# Side-chain changes in a minibinder against a Lichtheimia glutaredoxin-like protein

The target is a glutaredoxin-like protein from Lichtheimia.

Target sequence: MASRAITLTLFSSSTCSLCTTAKDAILKVQKHYPFQLSVVDIHKPECPKEFADKYIFDIPVVHLNDQFLTQHRVKEDKLLDALKKYAATGVVNKIPS

Starting binder sequence: GIINVYIDMYYPEDDDDDIIEAVFKFPSDDDDGRREAERFADRAERVLKKKYPDRKIEITIES

In silico complex, binder last:
Amino acid sequence: MASRAITLTLFSSSTCSLCTTAKDAILKVQKHYPFQLSVVDIHKPECPKEFADKYIFDIPVVHLNDQFLTQHRVKEDKLLDALKKYAATGVVNKIPS
Amino acid sequence: GIINVYIDMYYPEDDDDDIIEAVFKFPSDDDDGRREAERFADRAERVLKKKYPDRKIEITIES
């Protein structure tokens, strides 16, 4: 069986304290679980306007393969659990924040 | 779009309290920057109160 490729997208800002904490948590999980991480600054033109407008008051926001996963805070154990469930089922289970 | 303001949001963990803190940082400290900061803060308060009607919203403007 082929494994499912995982990309996490972190919608973020350089001045966002919770975003820094969330990124650190994601990077710690990445040391022990394979996935790609894409960090998108909502203040830069590379961020789609739809997401910049939608998430401006909710960052950090994390998408798993372009689907909403969680917002505001990232807890390592809950992130790891969601990644394992996605790998097993192909279903993104939103994490309550 | 062009965003001239940086936002640092603070949401309560679990059920600590009902206060959402928003710190808005603006790159300019001149009169135009201050007026823009105030307009943005007013808009943010309206949006946040609509989205979180049962929460207290505290807004701080920094330059």

All structures and binding changes described here are computed predictions, unconfirmed by measurement.

## 1. K51A

K51A removes a positive charge from the first helix of the starting binder, which has no reliable placement on the target and so no assignable contacts. The variant is inferior by the score. It too lacks a settled position, leaving the decline unexplained.

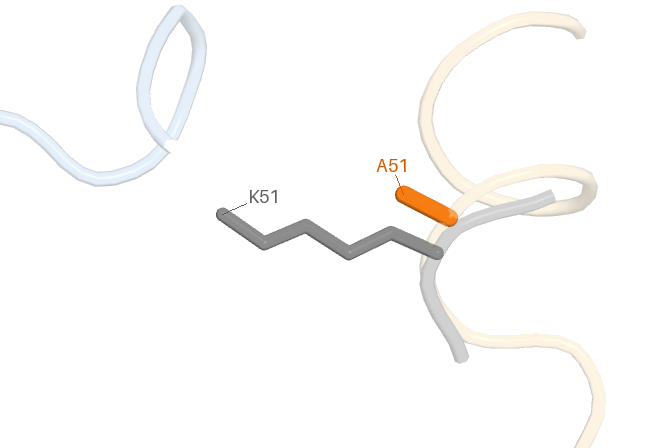
K51A is shown with the old binder overlaid on the new pose, the old side chain gray and the new one orange; target residues, blue when drawn, are out of range. In every panel, a dashed line is a polar contact in that particular model; the text goes by what most predictions agree on, which may be fewer bonds.

## 2. Y6H/Y52K

Two loop tyrosines of the starting binder, neither with known partners, become histidine and lysine. Together the mutations are expected to hurt, and the start remains the running best. No binding mode emerges, and neither mutation can be blamed separately.

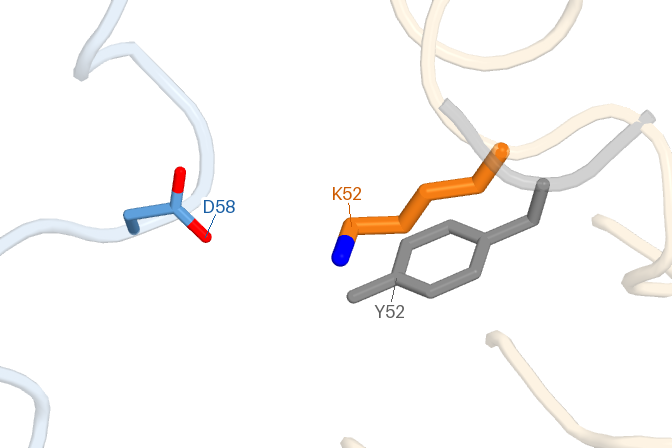
Y52K appears with target D58, the old binder overlaid on the new pose.

## 3. Y52L

Binder Y52, its contacts still undefined, is now changed alone to the nonpolar leucine. By the score, this variant is inferior to the start. Its placement stays uncertain, so contacts offer no explanation.

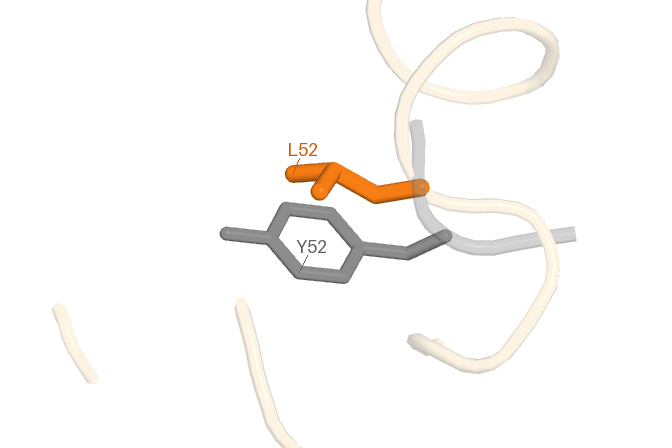
Y52L is shown with the old binder overlaid on the new pose and no target residue nearby.

## 4. I7P

I7P puts proline in place of a binder loop isoleucine with no established contacts. The variant is superior by the score and becomes the running best. The binder now takes a definite position, with P7 resting against target F57. Proline restricts backbone rotation, so it may hold the loop in a suitable shape while offering a nonpolar ring to the phenylalanine.

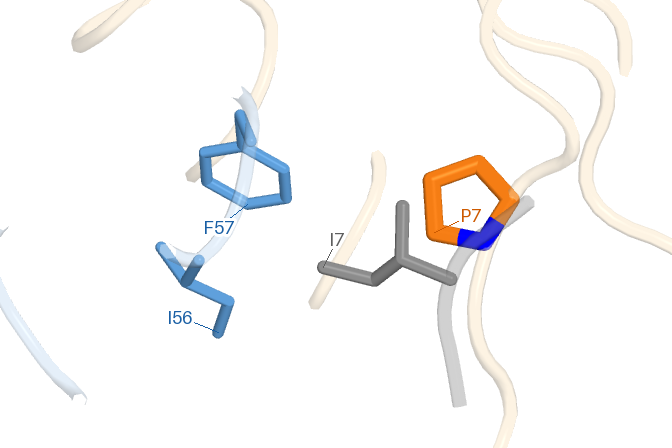
I7P is shown beside target I56 and F57.

## 5. Y10V

Binder Y10, in the first strand, has no persistent target contact when valine replaces it. The mutation is expected to hurt and is dropped. The model no longer places the binder reliably, suggesting that the tyrosine supports the binding segment indirectly.

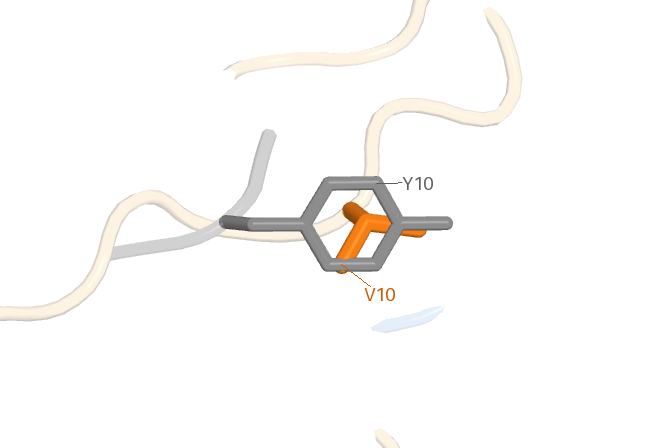
Y10V is overlaid on the earlier pose, with no target residue in range.

## 6. K51H

In the running best, the binder's helical K51 forms a salt bridge with target D58. Changing it to histidine gives a variant far inferior by the score, with no dependable binding mode. Histidine is shorter than lysine and mostly uncharged at neutral pH, so it probably cannot sustain the bridge, which the alanine tried earlier could not supply either.

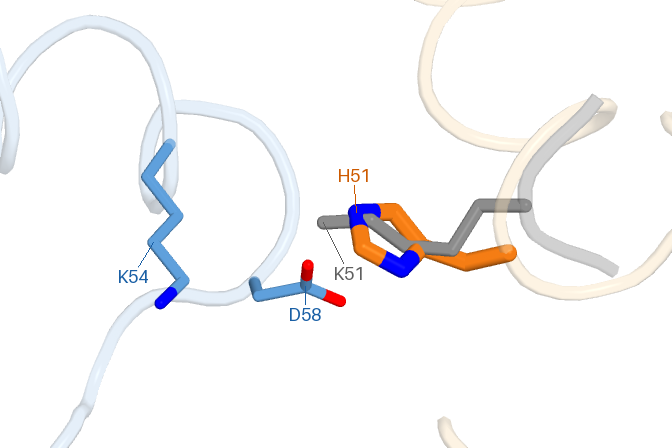
K51H is overlaid on the earlier pose near target K54 and D58.

## 7. E36K/F40M

Both mutations fall in the binder's first helix, where E36 has no lasting target contact and F40 only grazes target I56 and F57. The pair is expected to help greatly and joins I7P in the running best. M40 settles against both hydrophobic residues, while K36 finds no stable partner. Flexible methionine plausibly fits this patch better than a rigid ring, although the charge reversal may also contribute.

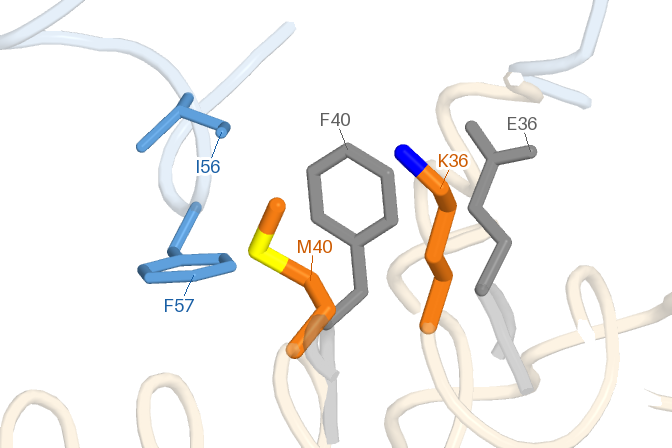
E36K/F40M is shown with target I56 and F57.

## 8. Y11L

Leucine replaces binder Y11, a loop residue lying against target L18 and H72. The tyrosine hydrogen-bonds to target D58 and the backbone of target F57, and its own backbone bonds to target R73. The variant is far inferior by the score. The binder loses its defined position, probably because leucine has neither the reach of the ring nor its hydrogen-bonding hydroxyl.

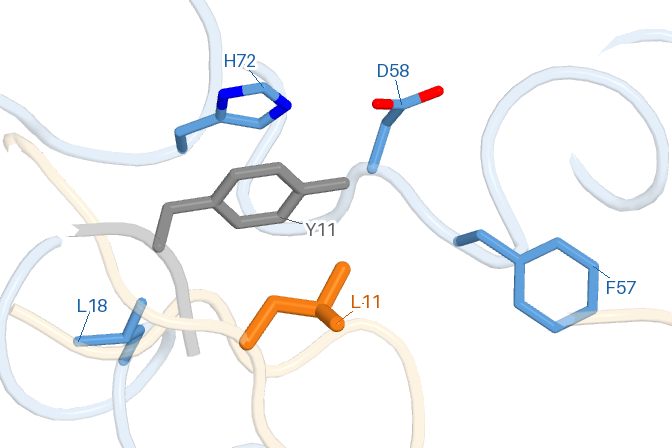
Y11L is overlaid on the earlier pose among target L18, F57, D58 and H72.

## 9. Y11L/Y52W

The same replacement of Y11 is combined with tryptophan at binder Y52, which hydrogen-bonds to target D58 and H72 and leans on the latter. This combination is expected to hurt greatly. Placement is again unreliable. Losing Y11 could account for that, so the effect of the tryptophan is unknown.

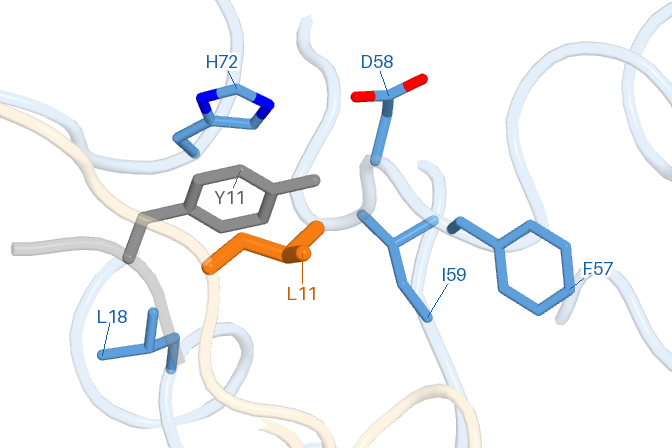
Y11L from this pair is overlaid on the earlier pose among target L18, F57, D58, I59 and H72.

## 10. Y6D

Y6D substitutes aspartate for a binder loop tyrosine that rests on target H43 and I56. The score marks the variant as far inferior, and no clear binding mode remains. A short, charged side chain is probably a poor substitute for an aromatic ring beside a hydrophobic isoleucine.

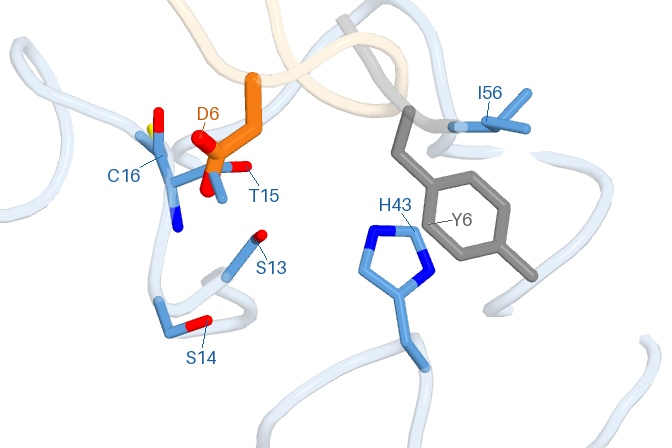
Y6D is overlaid on the earlier pose, with target residues including T15, C16, H43 and I56.

## 11. Y52T

Binder Y52, still touching target H72 and hydrogen-bonded to it and to target D58, becomes threonine. The mutation is expected to help and is carried forward. T52 makes no persistent target contact, so contacts do not explain the gain. A small polar residue may suit this loop, which would fit the earlier decline with leucine, though that arose in a different background.

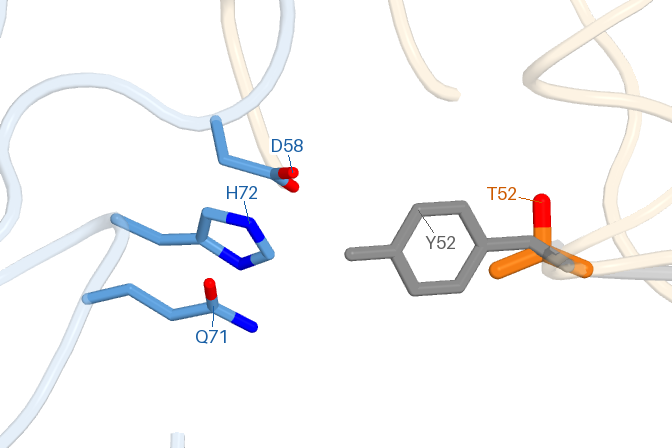
Y52T is shown with target D58, Q71 and H72.

## 12. S28K/D30S

These mutations add a positive charge and remove a negative one at binder loop positions with no lasting target contact. Superior by the score, the variant becomes the running best. Neither new residue engages the target steadily. Overall charge or loop conformation may be responsible, and the two mutations cannot be separated.

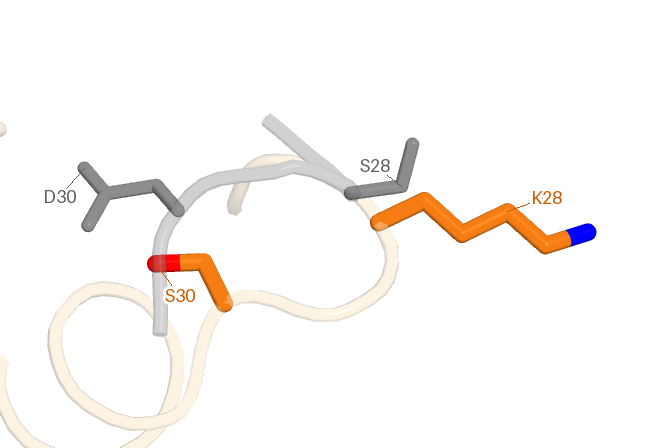
S28K/D30S is shown with no target residue close enough to draw.

## 13. D8Y

Tyrosine replaces binder D8, a first-strand residue that nestles against target T15, C16 and S17 and hydrogen-bonds to both the backbone and side chain of that serine. The mutation is expected to hurt greatly. Y8 touches only target S17, keeping the side-chain bond. Binder Y10 leaves target S17 for a hydrogen bond to target R73, and binder M40 loses target I56. The bulky ring apparently cannot fit where aspartate does, and disturbs other contacts.

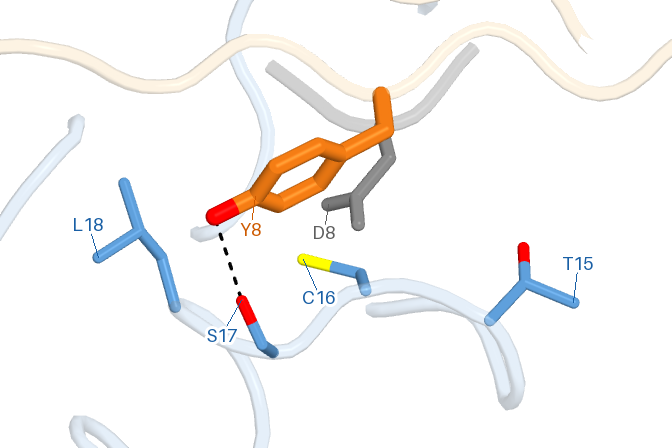
D8Y is shown against target T15, C16, S17 and L18.

## 14. Y11H/P12Q

Two adjacent binder loop residues change: Y11, which touches target H72 and hydrogen-bonds to target F57, D58 and R73, and P12, which just brushes that arginine. The variant is far inferior by the score and cannot be placed with confidence. Loss of the tyrosine's bonds, the proline's rigidity or both could be the cause.

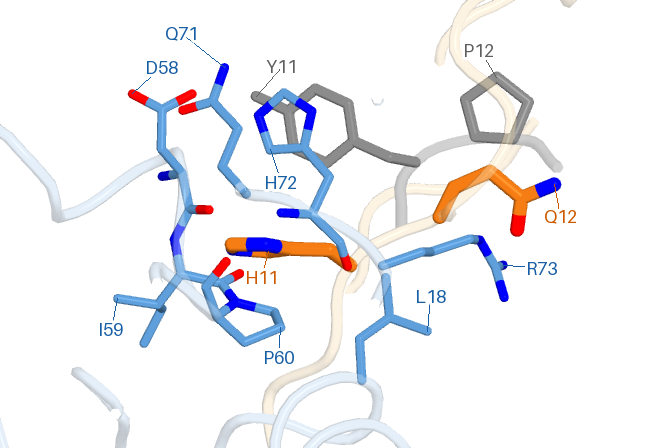
Y11H/P12Q is overlaid on the earlier pose, with target residues including L18, D58, H72 and R73.

## 15. Y11H

Histidine now replaces binder Y11 alone, starting from the same contacts and leaving P12 intact. This too is expected to hurt greatly. The binder shifts, with H11 lying against target D58 and H72 and bonding to the backbone of target I59. Binder D8 trades its hydrogen bonds to target S17 for one to target T15 and a contact with target I59, while target F57 loses binder M9 and gains binder Y10. The shorter ring seemingly cannot reproduce the tyrosine's bonds, and the new contacts do not compensate.

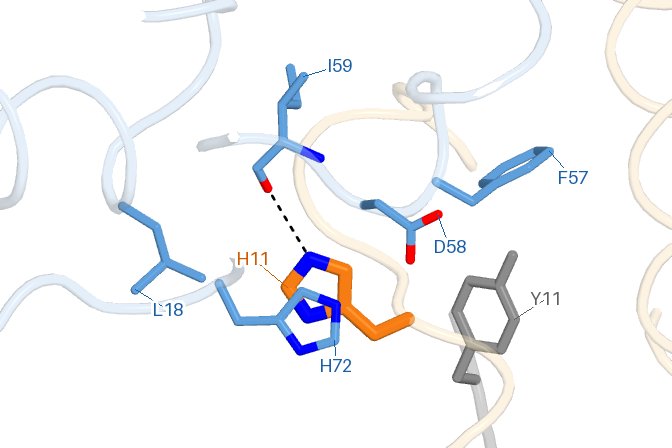
Y11H appears among target L18, F57, D58, I59 and H72, the old binder overlaid on the new pose.

## 16. Y6K/E13H

This variant alters two binder loop residues: Y6, resting on target H43, and E13, which lies along target R73 and forms salt bridges with it and target K75. It is far inferior by the score, and its position becomes uncertain. Removing an acid beside two basic residues is a likely cost, but the lost aromatic contact may matter as well.

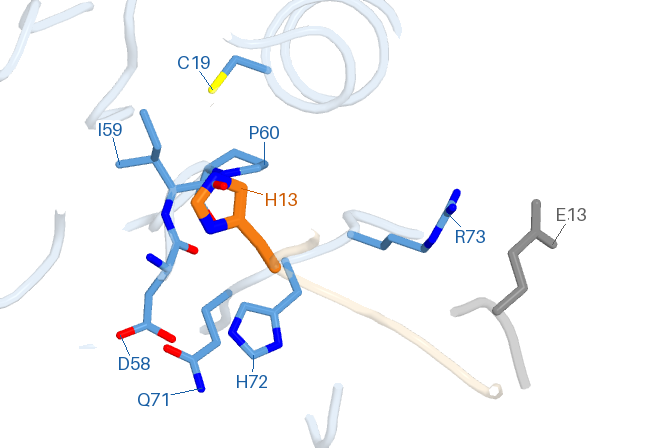
E13H is overlaid on the earlier pose, with target residues including Q71, H72 and R73.

## 17. V47A

V47A trims a residue of the binder's first helix that touches target F57. The variant is about level by the score, and the running best keeps valine. A47 still reaches the same ring, suggesting that the extra methyl groups add little.

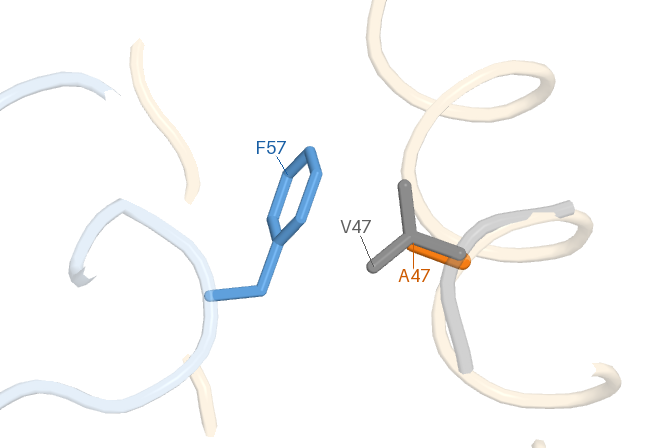
V47A is shown next to target F57.

## The resulting design and what the predictions favor

The best design overall carries I7P/S28K/D30S/E36K/F40M/Y52T. It is far superior to the start by the score, and its interface is predicted with confidence.

Final binder sequence: GIINVYPDMYYPEDDDDDIIEAVFKFPKDSDDGRRKAERMADRAERVLKKKTPDRKIEITIES

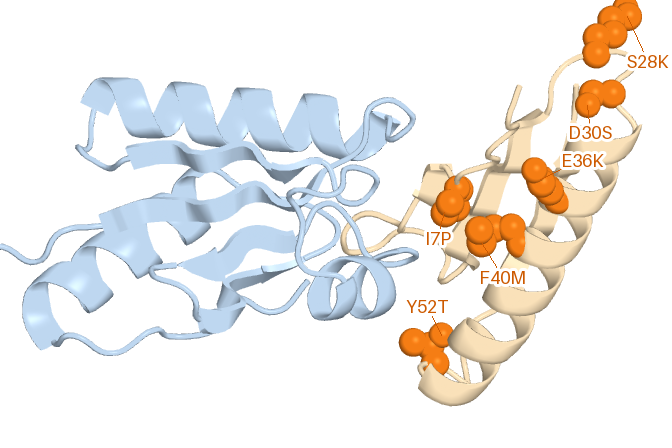
The whole final complex shows the target in pale blue and the binder in pale orange, with side chains that differ from the start as orange spheres.

The predictions favor nonpolar contact around target I56 and F57. Binder P7, M40 and R43 cover both, while binder M9, A44 and V47 add contacts to the phenylalanine. Proline is favored at binder position 7 and alanine is tolerated at 47, whereas methionine at 40 is supported only together with K36.

Around this patch, they favor closely matched polar groups. The small acid at binder D8 hydrogen-bonds to target S17, as does binder Y10. Binder Y11 reaches target D58 and the backbone of target F57, and binder K51 supplies a long, positive side chain for the same aspartate. Aromatic binder Y6 meets target H43. Acidic binder E13 pairs with target R73 and K75, although it is never mutated alone. Without steady target contact, the binder is also expected to benefit from T52 and the K28 and S30 pair.

The binder changes that the predictions disfavor are a bulky ring at position 8, leucine or histidine at 11, aspartate at 6, valine at 10 and loss of the positive charge at 51.